The binder covers a surface of endoribonuclease YbeY from Actinomycetota where a helix, neighbouring strands and a long loop come together. Aromatic and aliphatic side chains lie there among acidic ones. Nothing here is measured in a lab: every structure and every outcome comes from a computer model.

Target sequence: MSDITVVASDERSVATELPVDLGRWAALAEAALTTEGAVGELTLTFVDDDEIAELNAEYMGKEGPTDVLSFPIDDDDAPSLPGVPTLLGDIVISASAADRQCGEHAGTYDDELALLVVHGVLHVLGHDHAEPDETALMRSRERALLEAHHWNGPVPSAFRHDHD

Starting binder, a 92-residue minibinder: MDLENISNEELERLLEEAEEEAEYVRENYADTPRDIGIIYQLDRYLEKIRKRYEESGGRLPREERASHAAVIVAALEMLAGIREGALERRRQ

Co-folded model of the target and the binder:
């Protein structure tokens, strides 16, 4: 059927009432990968603010928490470890960040998580938003994926596509 | 070192070496998104090996030690490749 695998995990250690439906978000990531024509394995991990801030500092050289980090594995020539499948990349999301910002962005908490998942997938696949033209293209791709696979319909009027 | 018969003490030293080298390469040679992604992946596997070693009380069976050692050696080779690639790019 599909040469796509998404391995989702919830690695938050702080007690929280913010639900993360791993099956739902893995399915969205798989749909996004399929639509973009990718094959391979992707990991999707939900973490606490402290952990994502640590990763942001360690790997990106930036202070503070962020909402999503993406770690692409860029091409077919990437070295592989013995007995380990080759990854497309890794996505790390802060559910707490999504909750704090959803009202200013995608709308609901689940809408914001969906946006971060799709955003992370596009980054793993090599999309970027460093320049205005790239930002517009990436936002167009994000909107299309969300309409097709999250809302199954047009983007709600409240949707705001502002994310860092 | 005989990776098929690596002792638990030798495995832990090799793991520590790889953990230290990954940190060093990340801090000093991670110039591209590709290299950053590779180092992130390596760190995740080294962490899994470390957790498994600690859970066992430092007493892993031989075949498991050999399997982990192969992964760690491959990780060290990949880190060396990243360092060498960064140095070559900086010469240009």
């Amino acid at each position: 059927m599909s040469d796509i695998t998404v391995v989702a995990s919830d690695e938050r250690s702080v007690a929280t009432e913010l639900p993360v439906d791993l099956g739902r978000w893995a399915a969205l990531a798989e749909a996004a990968l399929t639509t973009e024509g990718a094959v391979g394995e992707l990991t999707l991990t939900f973490v606490d603010d402290d952990e994502i801030a640590e990763l942001n500092a360690e790997y990106m050289g930036k202070e503070g928490p962020t909402d999503v980090l993406s770690f692409p594995i860029d091409d077919d020539d990437a070295p592989s470890l013995p007995g380990v499948p080759t990854l497309l990349g890794d996505i790390v999301i802060s559910a707490s960040a999504a909750d704090r910002q959803c009202g200013e962005h995608a709308g609901t908490y689940d809408d914001e998580l969906a946006l971060l998942v799709v955003h992370g997938v596009l980054h793993v696949l090599g999309h970027d938003h460093a320049e205005p033209d790239e930002t517009a293209l990436m936002r167009s791709r994000e909107r299309a994926l969300l309409e097709a696979h999250h809302w199954n319909g047009p983007v709600p009027s409240a949707f705001r596509h502002d994310h860092d | 070192m005989d990776l098929e018969n690596i002792s638990n003490e030798e495995l832990e030293r090799l793991l520590e070496e790889a953990e230290e080298e990954a940190e060093y390469v990340r801090e000093n040679y991670a110039d591209t998104p590709r290299d950053i992604g590779i180092i992130y992946q390596l760190d995740r596997y080294l962490e899994k090996i470390r957790k498994r070693y600690e859970e066992s009380g430092g007493r892993l069976p031989r075949e498991e030690r050999a399997s982990h050692a192969a992964v760690i050696v491959a990780a060290l080779e990949m880190l060396a490749g990243i360092r060498e690639g960064a140095l070559e790019r900086r010469r240009q």

At the start, the binder's second helix makes most of the contacts, running from the target's Tyr59 and Phe71 to its Leu81, Val84 and Leu87. The first helix adds Arg26, which meets the target's Glu58 and Tyr59, and the third rests on the target's loop around Pro82. Each variant is built on the working design, the best so far, and compared with it. All swaps are in the binder.

## Variant 1: positions 34 and 39

Predicted binding after Arg34→Lys and Ile39→Phe is sharply reduced. Both sit in the second helix, where Arg34 packs against the target's Asp74 and Ile39 only grazes its Tyr59. The model cannot place the variant with confidence, so there are no new contacts to read. Lysine keeps the charge but lacks arginine's broad, flat tip, and phenylalanine may be too bulky for its spot. Either could be responsible, and neither is kept.

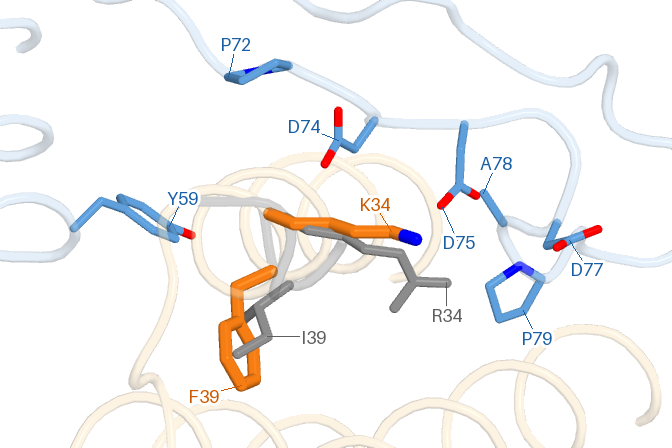
Arg34→Lys and Ile39→Phe laid onto the earlier design's pose, with old side chains in gray, new ones in orange, and target residues including Tyr59, Asp74 and Asp77 in blue. Here and below, any dashes link polar atoms that lie close in one sampled model; the discussion ignores those that don't recur across predictions.

## Variant 2: positions 42 and 43

The Leu42→Trp, Asp43→Met variant is predicted to bind the target less tightly than the working design. Before the swaps, these second-helix neighbours do different jobs: Leu42 lies against the target's Leu81, and Asp43 hydrogen-bonds to its Tyr59. Afterwards no reliable pose emerges. Methionine is a poor replacement for a carboxylate as a hydrogen-bond acceptor, and tryptophan needs much more room than leucine, so both are plausible causes. The pair is dropped.

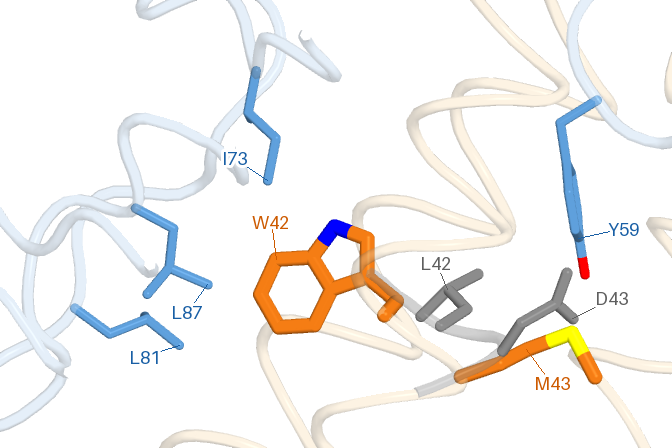
Leu42→Trp and Asp43→Met, with the target's Tyr59, Ile73, Leu81 and Leu87.

## Variant 3: position 71

Against the working design, Val71→Tyr likely loses on predicted binding, and by a wide margin. Valine at this third-helix position touches the target's Leu81, while with tyrosine the placement of the binder becomes uncertain. As the only swap, it accounts for the result. A large ring probably does not fit where the helix meets the target's loop, though it could also disturb the binder's own packing. Valine stays.

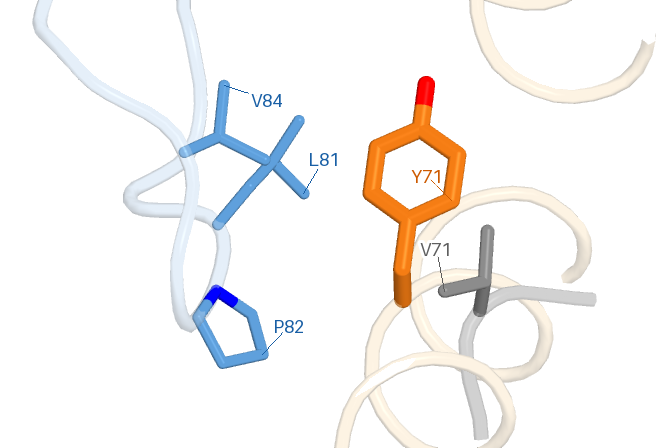
Val71→Tyr, with the target's Leu81, Pro82 and Val84.

## Variant 4: position 41

After Gln41→Met, the computed binding improves. In the second helix, glutamine packs against the target's Leu87. Methionine keeps that contact and also reaches the target's Ile73. A flexible, nonpolar chain presumably suits these aliphatic neighbours better than an amide, which finds no hydrogen-bond partner in them.

Elsewhere, the binder's Arg44 gains a salt bridge to the target's Glu11, and its Met78 comes to rest on the target's Ser80, suggesting a small shift in how the binder sits. Met41 enters the working design.

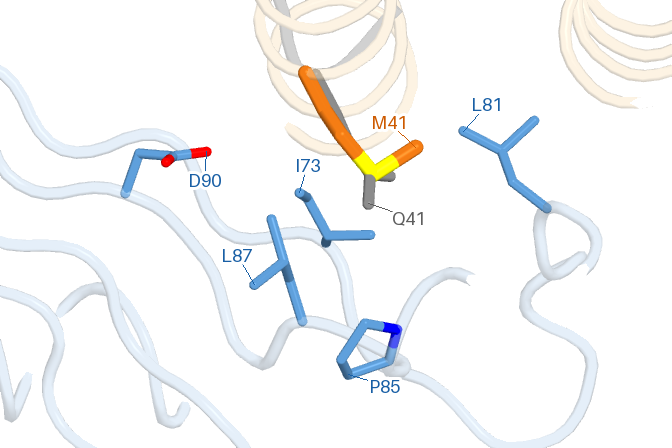
Gln41→Met, with target residues including Ile73, Leu81 and Leu87.

## Variant 5: position 42

Taken alone, Leu42→Ile is expected to loosen binding. Leucine packs on the target's Leu81, whereas isoleucine holds no lasting contact with the target. The two are equal in size and similarly hydrophobic, so shape is the likely explanation. Isoleucine branches next to the backbone, while leucine carries its fork farther out, where it can meet the loop. Leu42 is retained.

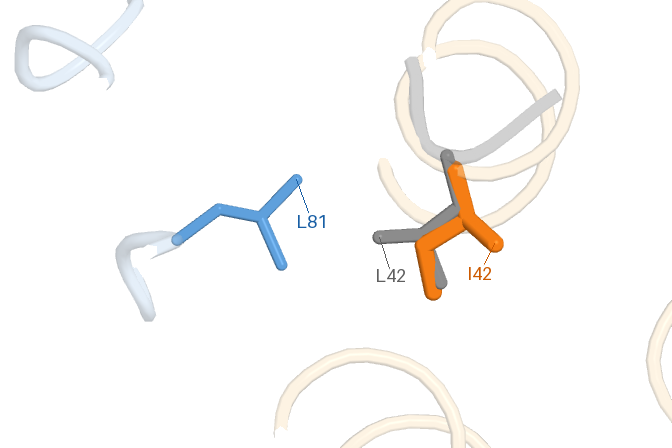
Leu42→Ile, with the target's Leu81.

## Variant 6: positions 40, 41 and 78

Together, Tyr40→Phe, Met41→Phe and Met78→Ile likely tie with the working design on predicted binding. Phe40 keeps tyrosine's contacts with the target's Tyr59, Phe71 and Asp90, and adds Leu55 and Val92. Phe41 extends from the target's Ile73 and Leu87 to its Pro79, Leu81 and Val84. In the third helix, Ile78 stays on the target's Pro79 and Leu81 but gives up Ser80.

The binder's Arg34 also picks up the target's Asp77, while its Tyr45 loses the target's Leu81. Broader nonpolar contact brings no net gain here, perhaps because gains and losses cancel. The working design stays as it is.

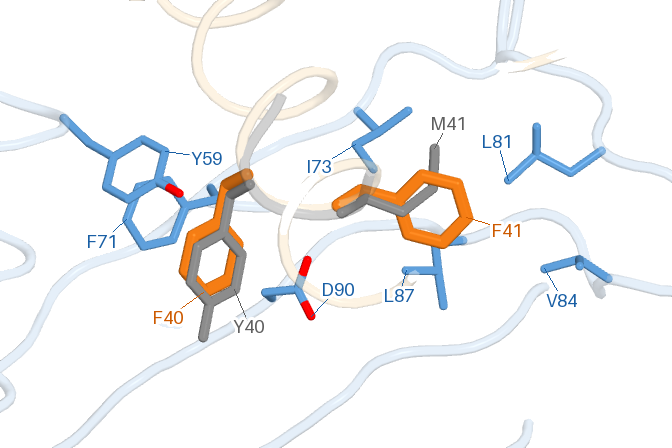
Tyr40→Phe and Met41→Phe, with target residues including Tyr59, Phe71, Ile73, Leu81 and Leu87.

## Variant 7: positions 37 and 44

Modelled binding after Gly37→Ser and Arg44→Lys is reduced. Gly37, in the second helix, only brushes the target's Phe71, Pro72 and Ile73. Serine packs on Phe71 and hydrogen-bonds to the backbone of Pro72. Farther along the helix, Lys44 hardly reaches the target's Glu11, with which arginine forms a salt bridge.

Meanwhile the binder's Ile36 slips off the target's Phe71, its Arg34 meets the target's Asp77, and its Tyr40 hydrogen-bonds to the target's Asp90. The lost salt bridge is a reasonable suspect, since lysine is shorter and offers fewer hydrogen-bond donors, but the swaps are not separated. This variant is set aside.

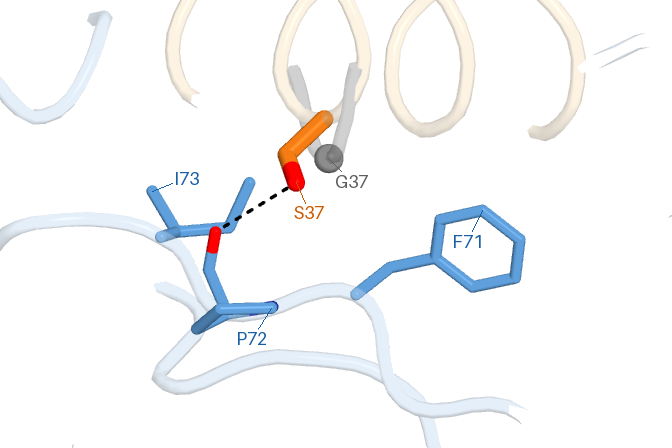
Gly37→Ser, with the target's Phe71, Pro72 and Ile73.

## Variant 8: positions 31 and 45

The Asp31→Glu, Tyr45→Glu variant is predicted to bind more tightly than the working design. Position 31, in the loop before the second helix, has no steady contact with the target as either residue. At position 45, glutamate packs against the target's Leu81 and Val84 just as tyrosine does, probably through the nonpolar stem of its side chain.

The binder's Tyr40 gains the target's Val92, but the contacts otherwise do little to explain the improvement. They do suggest that position 45 needs no aromatic ring. Both swaps are carried forward.

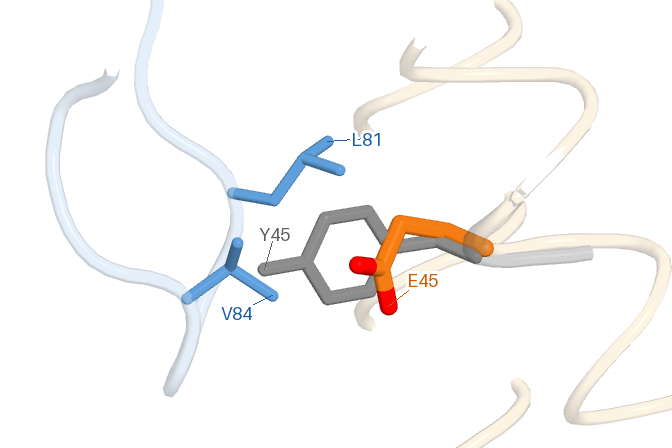
Tyr45→Glu, with the target's Leu81 and Val84.

## Variant 9: positions 26, 40 and 71

Against the working design, Arg26→Lys, Tyr40→Trp and Val71→Ala likely lose heavily on computed binding. Arg26 packs on the target's Glu58 and Tyr59, and holds Glu58 by a salt bridge and a hydrogen bond to its backbone. Tyr40 sits among the target's Leu55, Tyr59, Phe71, Asp90 and Val92. Val71 by now only skims the target's Leu81 and Pro82.

The variant has no dependable pose. Tryptophan may overfill the space around position 40, and lysine may fail to reproduce arginine's polar contacts, but the cause cannot be singled out. None of the swaps is kept.

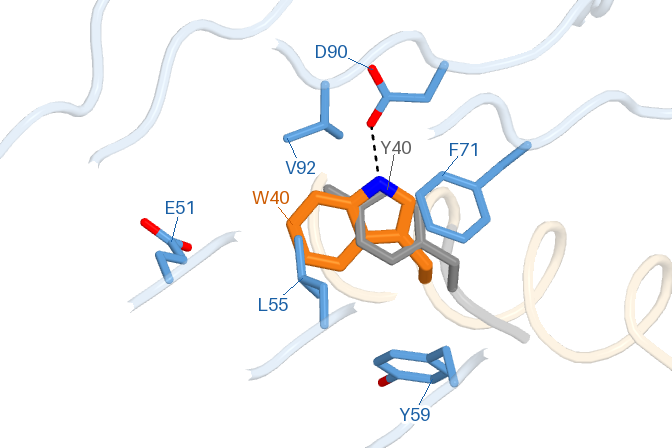
Tyr40→Trp, with target residues including Leu55, Tyr59, Phe71, Asp90 and Val92.

## Variant 10: positions 33 and 40

With Pro33→Met and Tyr40→Phe, predicted binding falls. Near the start of the second helix, proline makes only glancing contact with the target's Pro72, whereas methionine reaches its Met60. Phe40 remains against the target's Leu55, Tyr59, Phe71 and Asp90 but loses Val92.

The missing hydroxyl could matter beside the acidic Asp90. However, Phe40 is also part of the tie in variant 6, so any cost may depend on its neighbours, and the contacts give no clear answer. The working design is unchanged.

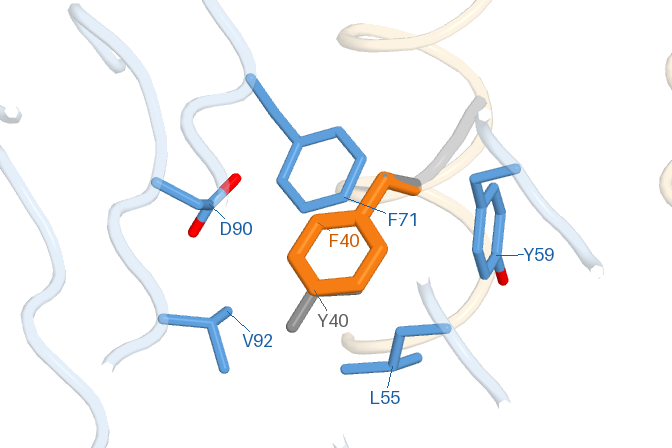
Tyr40→Phe, with the target's Leu55, Tyr59, Phe71, Asp90 and Val92.

## Variant 11: positions 30 and 44

The Ala30→Gly, Arg44→Lys variant is expected to bind far less tightly than the working design. Loop position 30 makes no stable contact with the target before or after, though glycine may make the loop floppier. Lys44 again gives up the salt bridge to the target's Glu11.

The binder's Tyr40 gains a hydrogen bond to the target's Asp90 but leaves Val92, and its Met41 loses a contact with the target's Leu81. Both variants with Lys44 lose the same bridge and fare worse, which points toward arginine without isolating its effect. Ala30 and Arg44 stay.

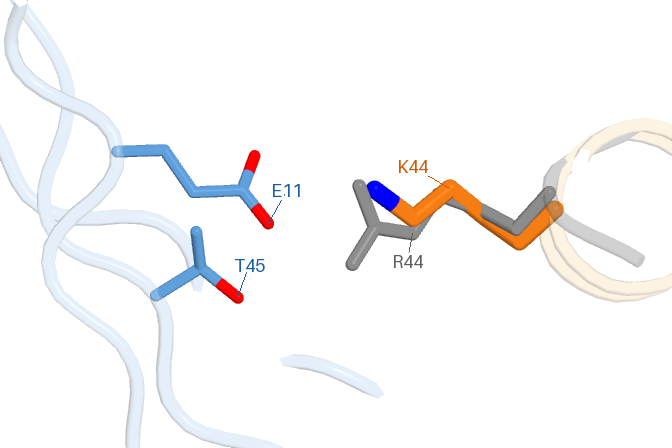
Arg44→Lys, with the target's Glu11 and Thr45.

## Variant 12: positions 40, 70 and 74

Tyr40→Ala, Ala70→Val and Ala74→Asp likely lose by a large margin on modelled binding. Alanine at position 40 removes the ring that fills the space beside the target's Tyr59 and Phe71. In the third helix, Ala70 lightly touches the target's Pro82, and Ala74 packs against it.

No trustworthy arrangement is found for the variant. An emptied pocket, added bulk and a charge pressed against a nonpolar proline are all possible causes. All three swaps are discarded.

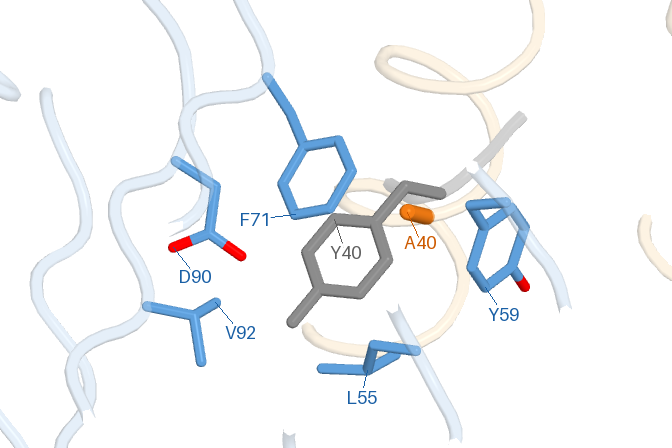
Tyr40→Ala, with the target's Leu55, Tyr59, Phe71, Asp90 and Val92.

## Variant 13: positions 33, 37 and 78

Predicted binding after Pro33→Met, Gly37→Ser and Met78→Ile is improved. Where proline only grazes the target's Pro72, Met33 packs on its Met60, Phe71 and Pro72. One helical turn along, Ser37 replaces glycine's faint contacts with packing on the target's Phe71 and Pro72 and a hydrogen bond to the Pro72 backbone. Ile78 touches the target's Pro79 and Leu81, as methionine does.

Each swap has appeared before in a variant that tied or lost, so context seems to matter. Met33 and Ser37 may work together on the same stretch of strand, although no swap can be credited alone. All three join the working design.

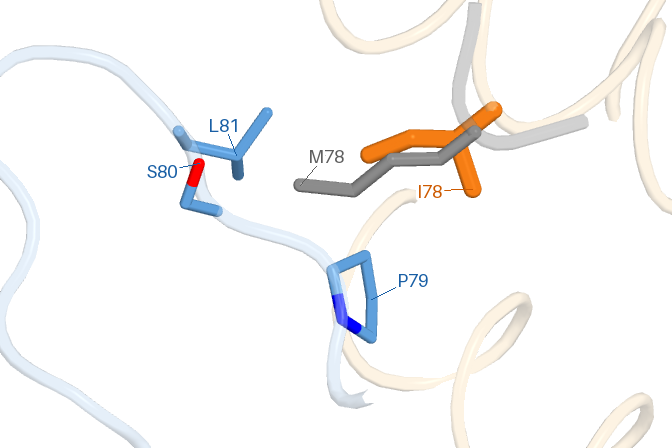
Met78→Ile, with the target's Pro79, Ser80 and Leu81.

## Variant 14: positions 33 and 41

The Met33→Pro, Met41→Arg variant is expected to bind much less tightly than the working design. Restoring proline removes the packing on the target's Met60, Phe71 and Pro72. Arg41 still touches the target's Ile73 and Leu87 but loses Leu81, and it brings a charge into a nonpolar patch.

The binder's Ser37 also stops packing on the target's Pro72, and its Arg26 loses the hydrogen bond to the backbone of the target's Glu58. Reduced nonpolar contact at both swapped positions is a plausible explanation. Both methionines are retained.

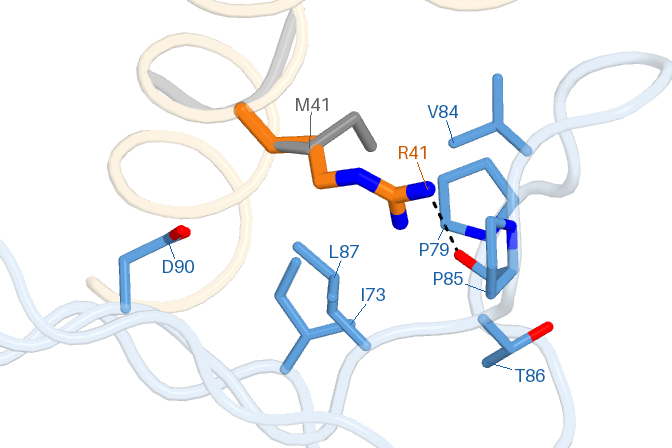
Met41→Arg, with target residues including Ile73, Val84 and Leu87.

## Variant 15: positions 45 and 70

Against the working design, Glu45→Asp and Ala70→Arg likely lose on predicted binding. Aspartate, one carbon shorter, no longer reaches the target's Leu81 and Val84, which both glutamate and tyrosine do. Ala70 now packs on the target's Pro82, and arginine fails to hold that contact.

The rest of the interface shifts too. The binder's Met33 and Ile36 leave the target's Phe71, its Arg34 loses a hydrogen bond to the backbone of the target's Asp77, and its Asp43 comes close to the like-charged Glu58 of the target. A salt bridge from Arg26 to that Glu58 and a hydrogen bond from Tyr40 to the target's Asp90 apparently do not compensate. Neither swap is kept.

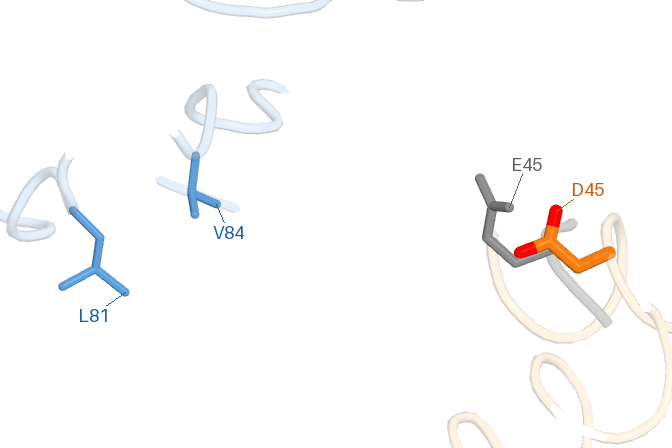
Glu45→Asp, with the target's Leu81 and Val84.

## The final design

Variant 13 is the best overall, with a confidently modelled interface and predicted binding far better than at the start. It carries Asp31→Glu, Pro33→Met, Gly37→Ser, Gln41→Met, Tyr45→Glu and Met78→Ile.

Final sequence: MDLENISNEELERLLEEAEEEAEYVRENYAETMRDISIIYMLDRELEKIRKRYEESGGRLPREERASHAAVIVAALEILAGIREGALERRRQ

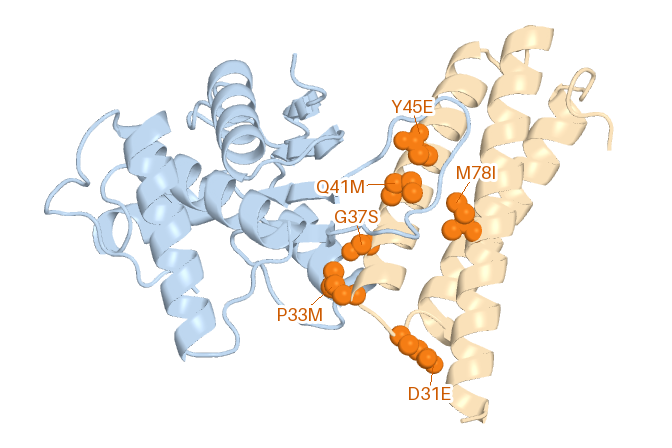
The whole final complex, with the target in pale blue, the binder in pale orange, and side chains that differ from the start as orange spheres.

## What this target wants

The predictions favor a helix that lays nonpolar side chains across the target's Tyr59, Phe71 and adjoining loop. Binder Tyr40 is central, with Ile36 alongside. Phenylalanine at 40 gives mixed results, and variants containing alanine or tryptophan there fare much worse. Methionine at 41, facing the target's Ile73, Leu81 and Leu87, is the only improvement traced to a single swap. Met33 and Ser37, favored as part of a combination, cover the target's Phe71 and Pro72.

Around the target's Leu81 and Pro82, the models prefer a close match of shape: leucine at binder position 42, a side chain with glutamate's reach at 45, isoleucine or methionine at 78, and small nonpolar residues at 70, 71 and 74.

The favored polar contacts pair binder Arg26 with the target's Glu58, Arg34 with its Asp75 and Asp77, Asp43 with its Tyr59, and Arg44 with its Glu11.

The clearest things to avoid are isoleucine at 42 and tyrosine at 71, each predicted to weaken binding on its own. Combined swaps argue more tentatively against lysine in place of those arginines, aspartate at 45, and charged residues at 41, 70 or 74.